The target is glutathione peroxidase, an enzyme that breaks down peroxides; the chain modelled here may be only one domain of it. The binder is a small helical protein of 94 residues.

Target sequence: MKLYLFTLIPILSMSLSASPSLYEHKLISIDGESTSLSDHKGKVILMVNVASRCGFTRQYKGLEELYKQYKDQGLVVCGFPCNQFGGQEPGSESEILSFCSSKFGVTFPMYSKIEVNGPNRHPLYEAIIGEKGPLKGNIKWNFGKILIGKDGQPIERFGSMTSPSSKKLIKAIEEAIES

Starting binder sequence: MEEKLLKQLKALEEDDEDAKEMLKDLKKIKPENYGEDVAKLAKKYGDNIDEILFAAGVMAYLKGNKEIAEKFYDLFMYGDLGDDFDYDAIIKLQ

Predicted starting complex, target first:
């Protein structure tokens, strides 16, 4: 039978195909500017779907503290407003920005409101949590978290009840920074 | 309303095993010492006081205790839940 080294070569090439795709998805900043995650290339990225009227909205304080503690070590927190969970982000981008900056002192990047589940899911989330994504499965609630490594690859997801100050999240961030 | 809140609690349980454990402990709390027992869980889970208070309020509402649910909502929404938080504020919600 012809089952020699030819079957191994395709497996190796598959591992090289995914690397830069997350940086290519078009985003709009909360200020209305066209951008992408390429602005954060080489950093560890914590993506968080957020809401202003959620029971977990106080996590903004912890996320800002986390960002300030690790930003000089290569962490960025990226907030994605989303109205899909309880309708808890109904406001305009300017209202959302005013709320999070004035009430919680948020300085990390914020983006325009997107959908994270369903047929109109933003391509960035589709690439991570869609049927072919490395961390597939719908976002469950507000303040779900996705950790992206310095190479732009998804590492791990954390649920809404995982506080920004939790030891497991901090450990995962520190390990991603050091890798 | 009740169906939405039950769906929300189920979604949180499905997020991860830590959330499942926290919510399981909260479900065991009886109404007689609700504030005191919630304060104990908030201390046990340390960094999750905001999440514990939210879930405790939802569970009080689902059990028909509207007055306790409103007190937890007020503490959660308007309370100072920082590092110096006084856990006696939770106990007083009974």
């Amino acid at each position: 039978m012809k089952l020699y080294l030819f079957t191994l070569i395709p497996i190796l090439s598959m591992s090289l195909s995914a690397s830069p795709s997350l940086y290519e998805h078009k985003l709009i900043s909360i200020d209305g500017e066209s951008t992408s995650l390429s602005d954060h290339k080489g950093k560890v990225i914590l993506m968080v779907n957020v809401a202003s009227r959620c029971g977990f909205t106080r996590q903004y304080k912890g996320l800002e503290e986390l960002y300030k503690q690790y930003k000089d070590q290569g962490l960025v927190v990226c907030g994605f407003p989303c109205n899909q969970f309880g309708g808890q982000e109904p406001g305009s981008e300017s209202e959302i920005l005013s709320f999070c900056s004035s009430k919680f002192g948020v300085t990390f990047p914020m983006y325009s409101k997107i959908e994270v589940n369903g047929p109109n899911r933003h391509p960035l989330y589709e690439a991570i949590i869609g049927e072919k994504g490395p961390l597939k499965g719908n976002i469950k609630w507000n303040f779900g978290k996705i950790l992206i490594g310095k190479d732009g690859q998804p590492i791990e997801r954390f649920g809404s009840m995982t506080s920004p100050s939790s030891k497991k999240l901090i450990k995962a961030i520190e390990e991603a920074i050091e890798s | 309303m009740e169906e939405k809140l039950l769906k929300q609690l189920k979604a949180l349980e499905e997020d991860d095993e830590d959330a499942k454990e926290m919510l399981k402990d909260l479900k065991k709390i009886k109404p007689e010492n609700y504030g005191e027992d919630v304060a104990k869980l908030a201390k046990k889970y340390g960094d999750n006081i905001d999440e514990i208070l939210f879930a405790a309020g939802v569970m009080a509402y689902l059990k028909g205790n509207k007055e306790i649910a409103e007190k937890f909502y007020d503490l959660f929404m308007y309370g100072d839940l920082g590092d110096d938080f006084d856990y006696d504020a939770i106990i007083k919600l009974q």

The binder sits over a surface built largely from loops. Its greasy part is formed by the target's Phe56, Trp141 and Met161, with the backbone of Gly159, Ser160 and Ser163 close by. Positive charge surrounds it: Lys140, Lys168 and Arg58. In the starting design, helix 1 of the binder covers Trp141, helix 2 covers Met161, and helices 4 and 5 reach Gly55 and Arg58.

Everything below, structures and outcomes alike, is computed by a structure prediction model, and none of it has been tested at the bench. Each mutant is compared with the current lead, which at first is the starting design.

### Mutant 1: Leu81 to Phe

Leu81 to Phe — predicted call: worse. Leu81 sits in a binder loop and only grazes the target's Arg58. The model can't place the mutant reliably, so there are no new contacts to read. The old contact is too slight to explain the drop. The starting design remains the lead.

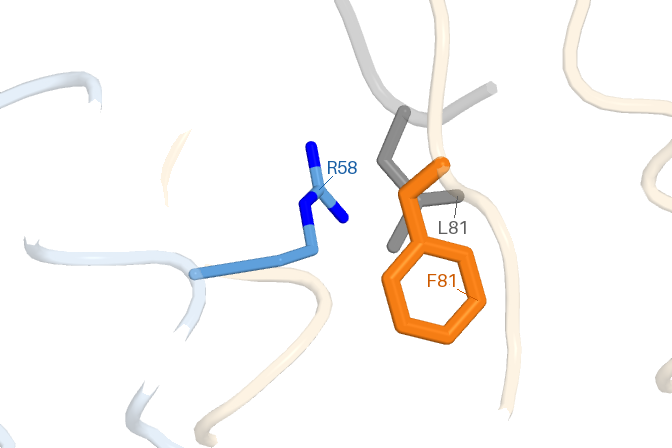
Leu81 to Phe near the target's Arg58, with the old side chain in gray, the new one in orange and the target in blue. The close-ups each come from a single predicted structure, whose polar contacts are dashed; a bond that most other predictions lack is treated as absent in the text.

### Mutant 2: Asn48 to Leu

Asn48 to Leu, compared with the current lead, is predicted to reduce affinity for the target by a large margin. Asn48, in a binder loop, uses its side chain to hydrogen-bond the backbone of the target's Met161. Leu has no polar group to replace that bond, which probably contributes to the loss. The mutant's own pose is uncertain, and the lead is unchanged.

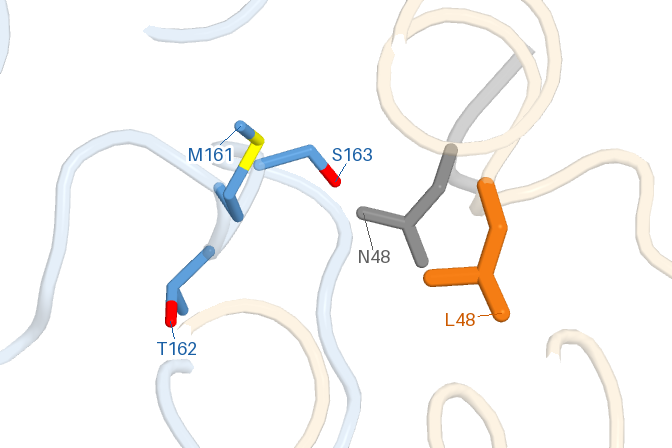
Asn48 to Leu, beside the target's Met161, Thr162 and Ser163.

### Mutant 3: Ala11 to Ser

Introduced into the binder, Ala11 to Ser gives a predicted affinity that is compromised. Ala11 lies on helix 1 and makes only light contact with the target's Lys140. Ser is nearly the same size, and without a trustworthy pose for the mutant, the contacts don't say why it falls behind. The lead stays put.

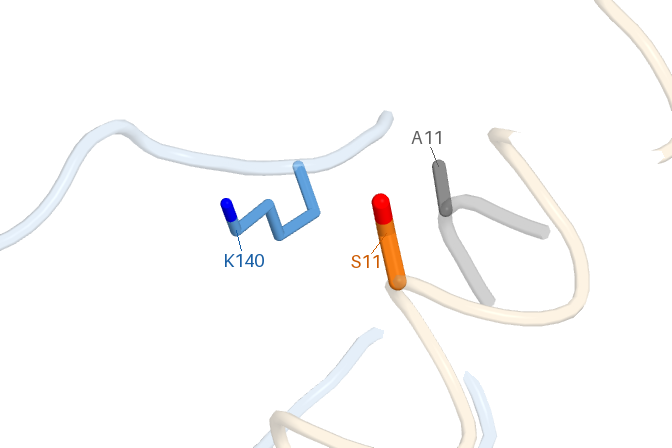
Ala11 to Ser, beside the target's Lys140.

### Mutant 4: Glu51 to Asp

Predicted affinity for the Glu51 to Asp mutant goes down sharply. On helix 4, Glu51 hydrogen-bonds the target's Gln59 and lies against Phe56, Met161 and Ser163. Asp keeps the charge but is shorter, so it may not reach all of these partners. The model offers no firm pose to confirm that. The lead is retained.

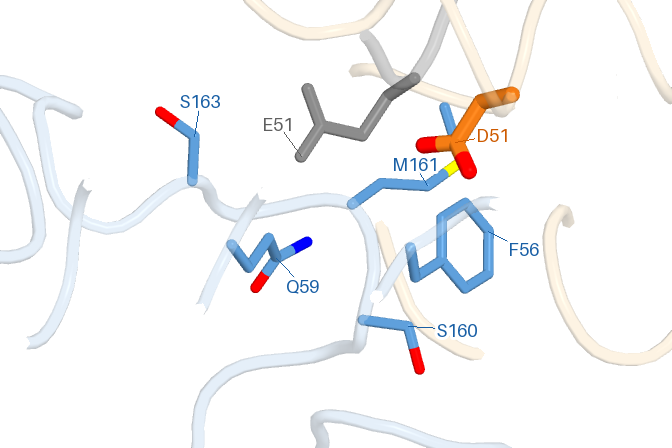
Glu51 to Asp, among the target's Phe56, Gln59, Ser160, Met161 and Ser163.

### Mutant 5: Gln8 to Thr, Phe54 to Met, Phe76 to Leu

With these three substitutions, the mutant is predicted to associate less readily with the target than the current lead. Gln8 rests on the target's Trp141, Phe54 on Gly55 and Phe56, and Phe76 on Gly55. Two aromatic rings are lost, which may weaken the packing, but the three changes can't be separated and the new pose is unreliable. None is carried forward.

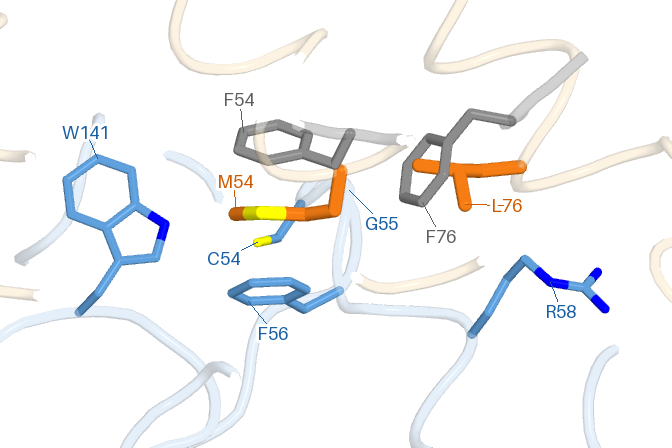
Phe54 to Met and Phe76 to Leu, near the target's Cys54, Gly55, Phe56, Arg58 and Trp141.

### Mutant 6: Asp47 to His, Phe54 to Trp, Leu81 to Met

Asp47 to His with Phe54 to Trp and Leu81 to Met — predicted call: far worse. Asp47's backbone hydrogen-bonds the target's Ser163, Phe54 covers Gly55 and Phe56, and Leu81 grazes Arg58. Trp is bulkier than Phe and may not fit the same space, though any of the three could be responsible. The pose is too uncertain to tell, and the lead holds.

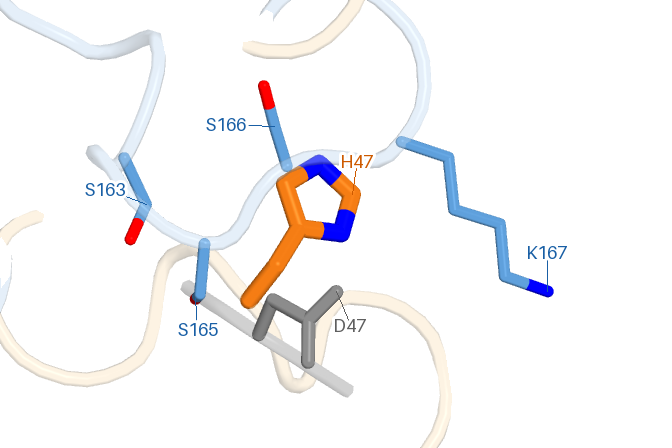
Asp47 to His, laid onto the earlier design's pose, near the target's Ser163, Ser165, Ser166 and Lys167.

### Mutant 7: Asp47 to Trp

Asp47 to Trp, compared with the current lead, is predicted to reduce affinity for the target. This time position 47 changes alone. Its listed contact, with the target's Ser163, comes from the binder's backbone, which a new side chain need not disturb. Trp does remove a negative charge close to Lys167, a possible factor. With no dependable pose, that stays a guess, and Asp47 remains.

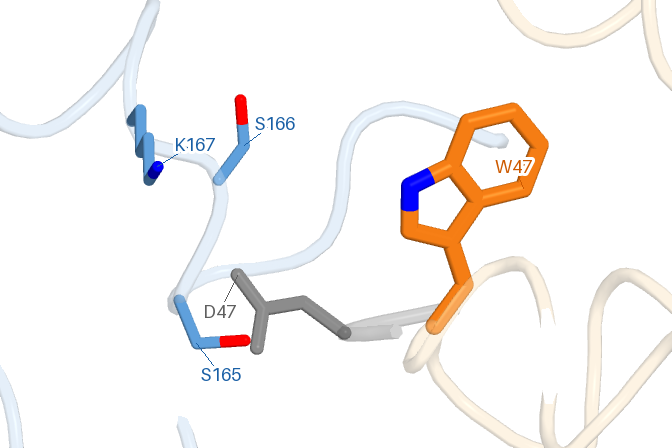
Asp47 to Trp, near the target's Ser165, Ser166 and Lys167.

### Mutant 8: Ala11 to Arg, Asp16 to Arg, Asp47 to Glu

Introduced into the binder, this trio gives a predicted affinity that is badly compromised. Asp16 hydrogen-bonds the target's Thr162 and the backbone of Gly159, while Ala11 lies near Lys140. Two Arg side chains bring positive charge to a surface that is already positive, a likely source of repulsion. The share of each substitution is unknown, the pose is unclear, and the lead survives.

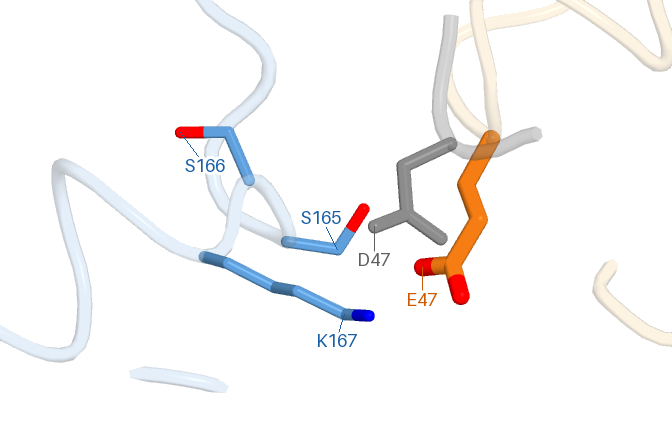
Asp47 to Glu, laid onto the earlier design's pose, near the target's Ser165, Ser166 and Lys167.

### Mutant 9: Gln8 to Arg

Predicted affinity for the Gln8 to Arg mutant goes down. Gln8, on helix 1, lies against the target's Trp141. Arg is longer and positively charged, and Lys140 is next door, so repulsion is a reasonable suspicion. The model settles on no clear pose that would show it. Gln8 stays.

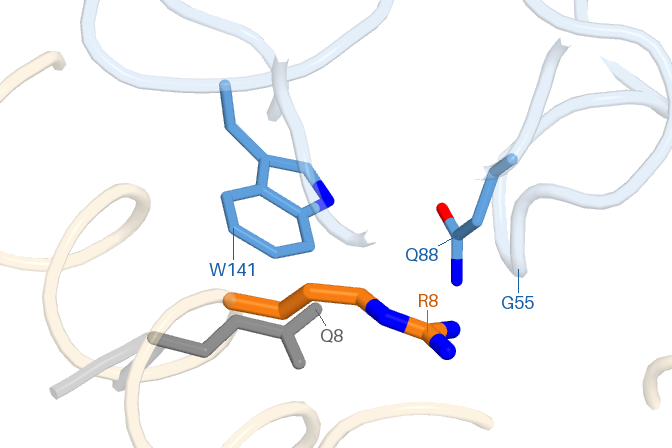
Gln8 to Arg, laid onto the earlier design's pose, near the target's Gly55, Gln88 and Trp141.

### Mutant 10: Leu12 to Gln, Glu14 to Lys, Asp16 to Asn

Carrying these three substitutions, the mutant is predicted to associate less readily with the target than the current lead. Leu12 is the greasy centre of helix 1, touching the target's Phe56, Trp141 and Met161. Polar Gln suits that setting poorly, which may matter here. Glu14 and Asp16 change too, however, and the pose is not trustworthy. All three revert.

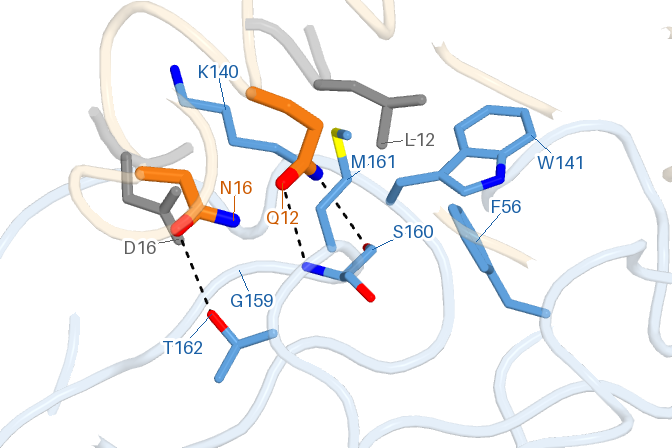
Leu12 to Gln and Asp16 to Asn, among the target's Phe56, Lys140, Trp141, Gly159, Ser160, Met161 and Thr162.

### Mutant 11: Ala19 to Leu

Ala19 to Leu — predicted call: far worse. Ala19, on helix 2, nestles against the target's Met161. Leu is just as greasy but larger, so crowding is the likeliest explanation. The model cannot settle the mutant's position, and Ala19 stays in the lead.

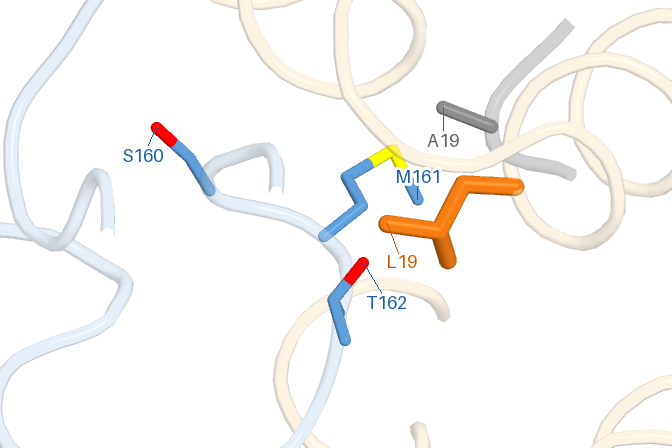
Ala19 to Leu, laid onto the earlier design's pose, near the target's Ser160, Met161 and Thr162.

### Mutant 12: Glu14 to Asp, Phe76 to Leu, Leu81 to Phe

Together, these three, compared with the current lead, are predicted to preserve affinity for the target. Here the pose is readable. Leu76 still covers the target's Gly55, and Phe81 now lies firmly against Arg58, while Asp14 makes no steady contact. Elsewhere, the binder's Asp15 loses a hydrogen bond to Ser160. Gain and loss may cancel. With no clear advantage, the set is not adopted.

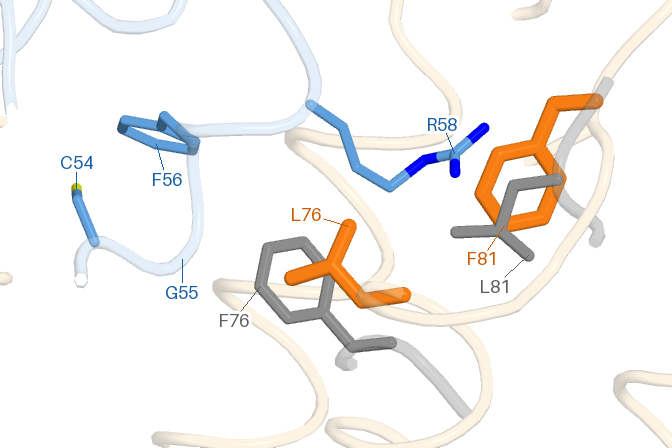
Phe76 to Leu and Leu81 to Phe, near the target's Cys54, Gly55, Phe56 and Arg58.

### Mutant 13: Ile68 to Leu, Met77 to Ile, Leu81 to Phe

Introduced into the binder, these substitutions give a predicted affinity that is compromised. Ile68 and Met77, both on helix 5, have no steady contact with the target, and Leu81 only skims Arg58. The contacts therefore don't account for the result, and the mutant's pose is poorly defined. The lead is still the starting design.

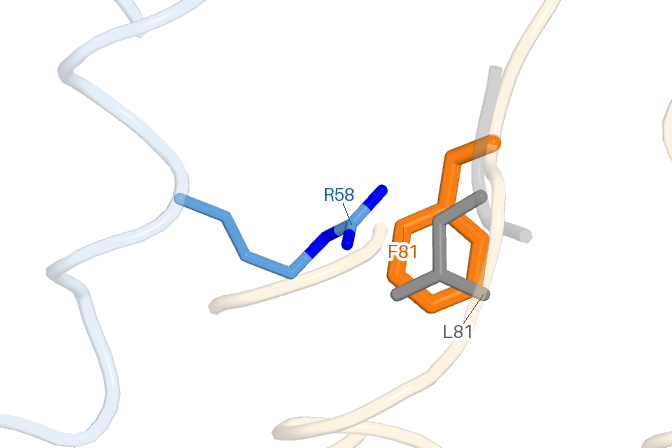
Leu81 to Phe, laid onto the earlier design's pose, near the target's Arg58.

### Mutant 14: Phe54 to Tyr

Predicted affinity for the Phe54 to Tyr mutant goes up. Position 54, on helix 4, covers the target's Gly55 and Phe56 both before and after. Tyr keeps the aromatic ring and adds a hydroxyl, but no new contact appears, so the reason for the gain isn't visible. Tyr54 is carried forward in the new lead.

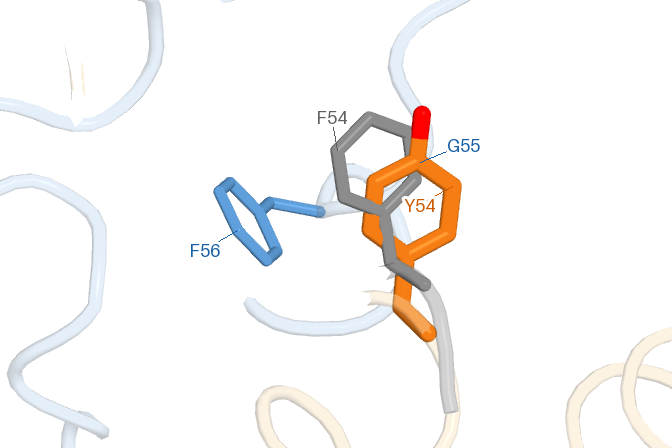
Phe54 to Tyr, against the target's Gly55 and Phe56.

### Mutant 15: Lys4 to Leu, Asp15 to Gln, Asp83 to Phe

With these three substitutions, the mutant is predicted to associate more readily with the target than the current lead. Lys4 had no steady contact; Leu4 now lies on the target's Trp141, a sensible pairing of greasy surfaces. Gln15 keeps Asp15's contacts with Lys140, Gly159 and Ser160, and the binder's Gln8 gains a hydrogen bond to Trp141. Phe83 touches nothing steadily. The credit can't be divided, and all three join Tyr54 in the new lead.

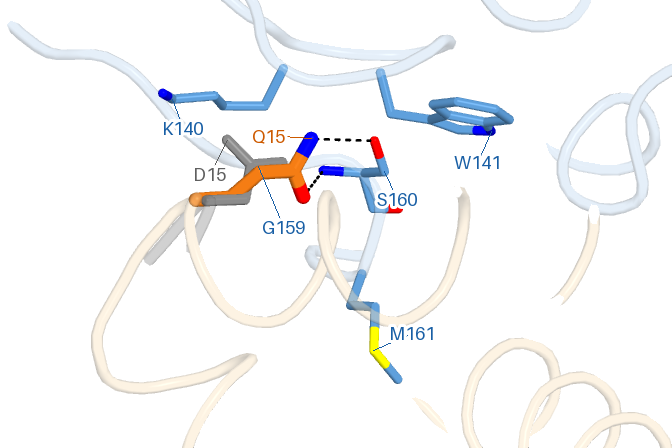
Asp15 to Gln, among the target's Lys140, Trp141, Gly159, Ser160 and Met161.

### Mutant 16: Phe76 to Tyr

Phe76 to Tyr — predicted call: no real difference. Position 76, on helix 5, covers the target's Gly55 and Arg58 and hydrogen-bonds Arg58 through its own backbone. Tyr keeps all that, and its side chain adds a hydrogen bond to the backbone of Gly55. The binder's Met77 also gains a backbone hydrogen bond to Arg58. Why these extras bring no predicted gain is unclear. Phe76 stays for now.

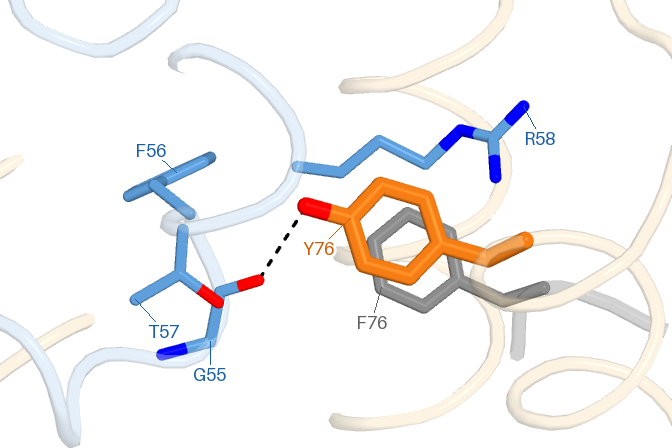
Phe76 to Tyr, near the target's Gly55, Phe56, Thr57 and Arg58.

### Mutant 17: Asp50 to Ala, Phe76 to Tyr, Lys92 to Ala

This combination, compared with the current lead, is predicted to enhance affinity for the target. Ala50 gives up a salt bridge with the target's Arg58, and the binder's Leu23 loses its contact with Met161. In return, Tyr76 makes the same contacts as in the previous mutant, and Leu81 settles against Arg58. Lys92 touched nothing, and neither does Ala92. The contacts don't clearly explain the gain, and Tyr76 alone made no difference. All three substitutions enter the new lead.

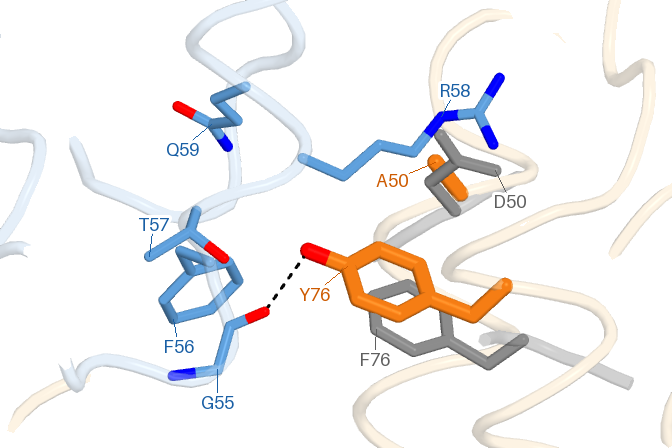
Asp50 to Ala and Phe76 to Tyr, near the target's Gly55, Phe56, Thr57, Arg58 and Gln59.

### Mutant 18: Glu14 to Tyr, Tyr76 to Phe, Met77 to Phe

Introduced into the binder, these three give a predicted affinity that is severely compromised. Glu14 only brushes the target's Lys140, Tyr76 bonds to Gly55 and Arg58, and Met77 reaches Arg58 through its backbone. Returning to Phe76 removes the hydroxyl that could bond to Gly55, but the blame can't be assigned among three changes without a reliable pose. The lead keeps Glu14, Tyr76 and Met77.

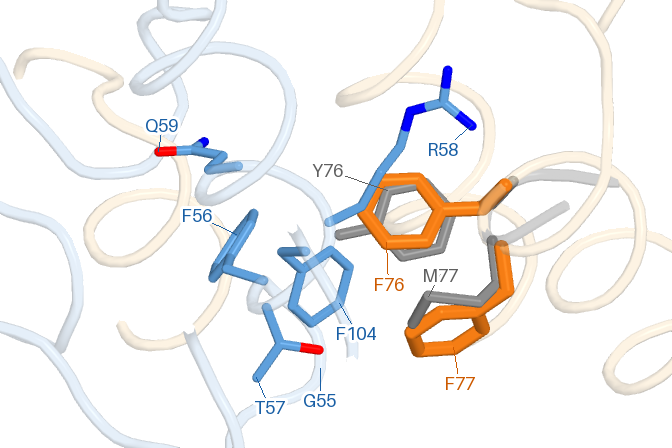
Tyr76 to Phe and Met77 to Phe, laid onto the earlier design's pose, near the target's Gly55, Phe56, Thr57, Arg58, Gln59 and Phe104.

### What this target wants from a binder

The overall best is mutant 17, predicted to bind far better than the starting design. It carries Leu4, Gln15, Ala50, Tyr54, Tyr76, Phe83 and Ala92.

Final binder sequence: MEELLLKQLKALEEQDEDAKEMLKDLKKIKPENYGEDVAKLAKKYGDNIAEILYAAGVMAYLKGNKEIAEKFYDLYMYGDLGFDFDYDAIIALQ

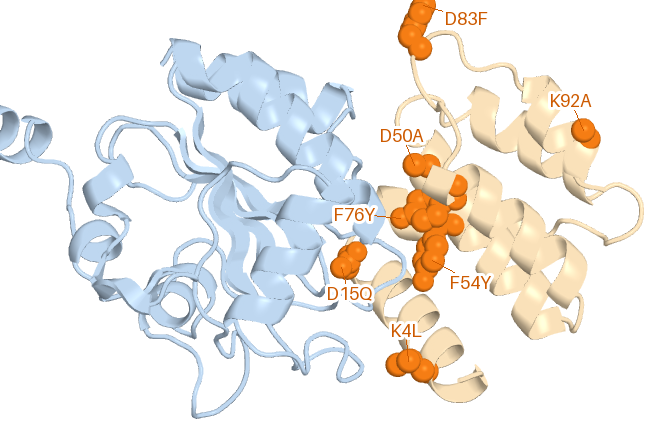
The whole final complex, with the target in pale blue, the binder in pale orange, and the side chains that differ from the start as orange spheres.

The predictions favor a greasy helix 1 over the target's Trp141, Phe56 and Met161, with Leu at positions 4 and 12, though both were changed only in company. Next to Met161, position 19 should stay small: Leu there, on its own, is a large predicted setback. Position 8 favors neutral, polar Gln over Arg.

Polar side chains matter at the loops. Asn48 and Glu51 each lose heavily when replaced alone, even by Asp in the case of Glu51. Asp47 is best left as it is: Trp alone is worse, and His and Glu appear only in losing groups. At position 15, Gln keeps the contacts that Asp makes.

Around Gly55 and Phe56, position 54 favors an aromatic side chain, with Tyr ahead of Phe; Met and Trp appear only in losing groups. Position 76 accepts Tyr or Phe about equally when that change is made alone. Near Arg58, the salt bridge from Asp50 proves dispensable, at least in the winning combination, and Leu81 is a safer choice than Phe, whose results are mixed.

What to avoid is extra positive charge near Lys140, seen alone with Arg8 and in losing groups with Arg11 and Lys14, along with bulk against Met161 and greasy replacements for side chains that hydrogen-bond the loops.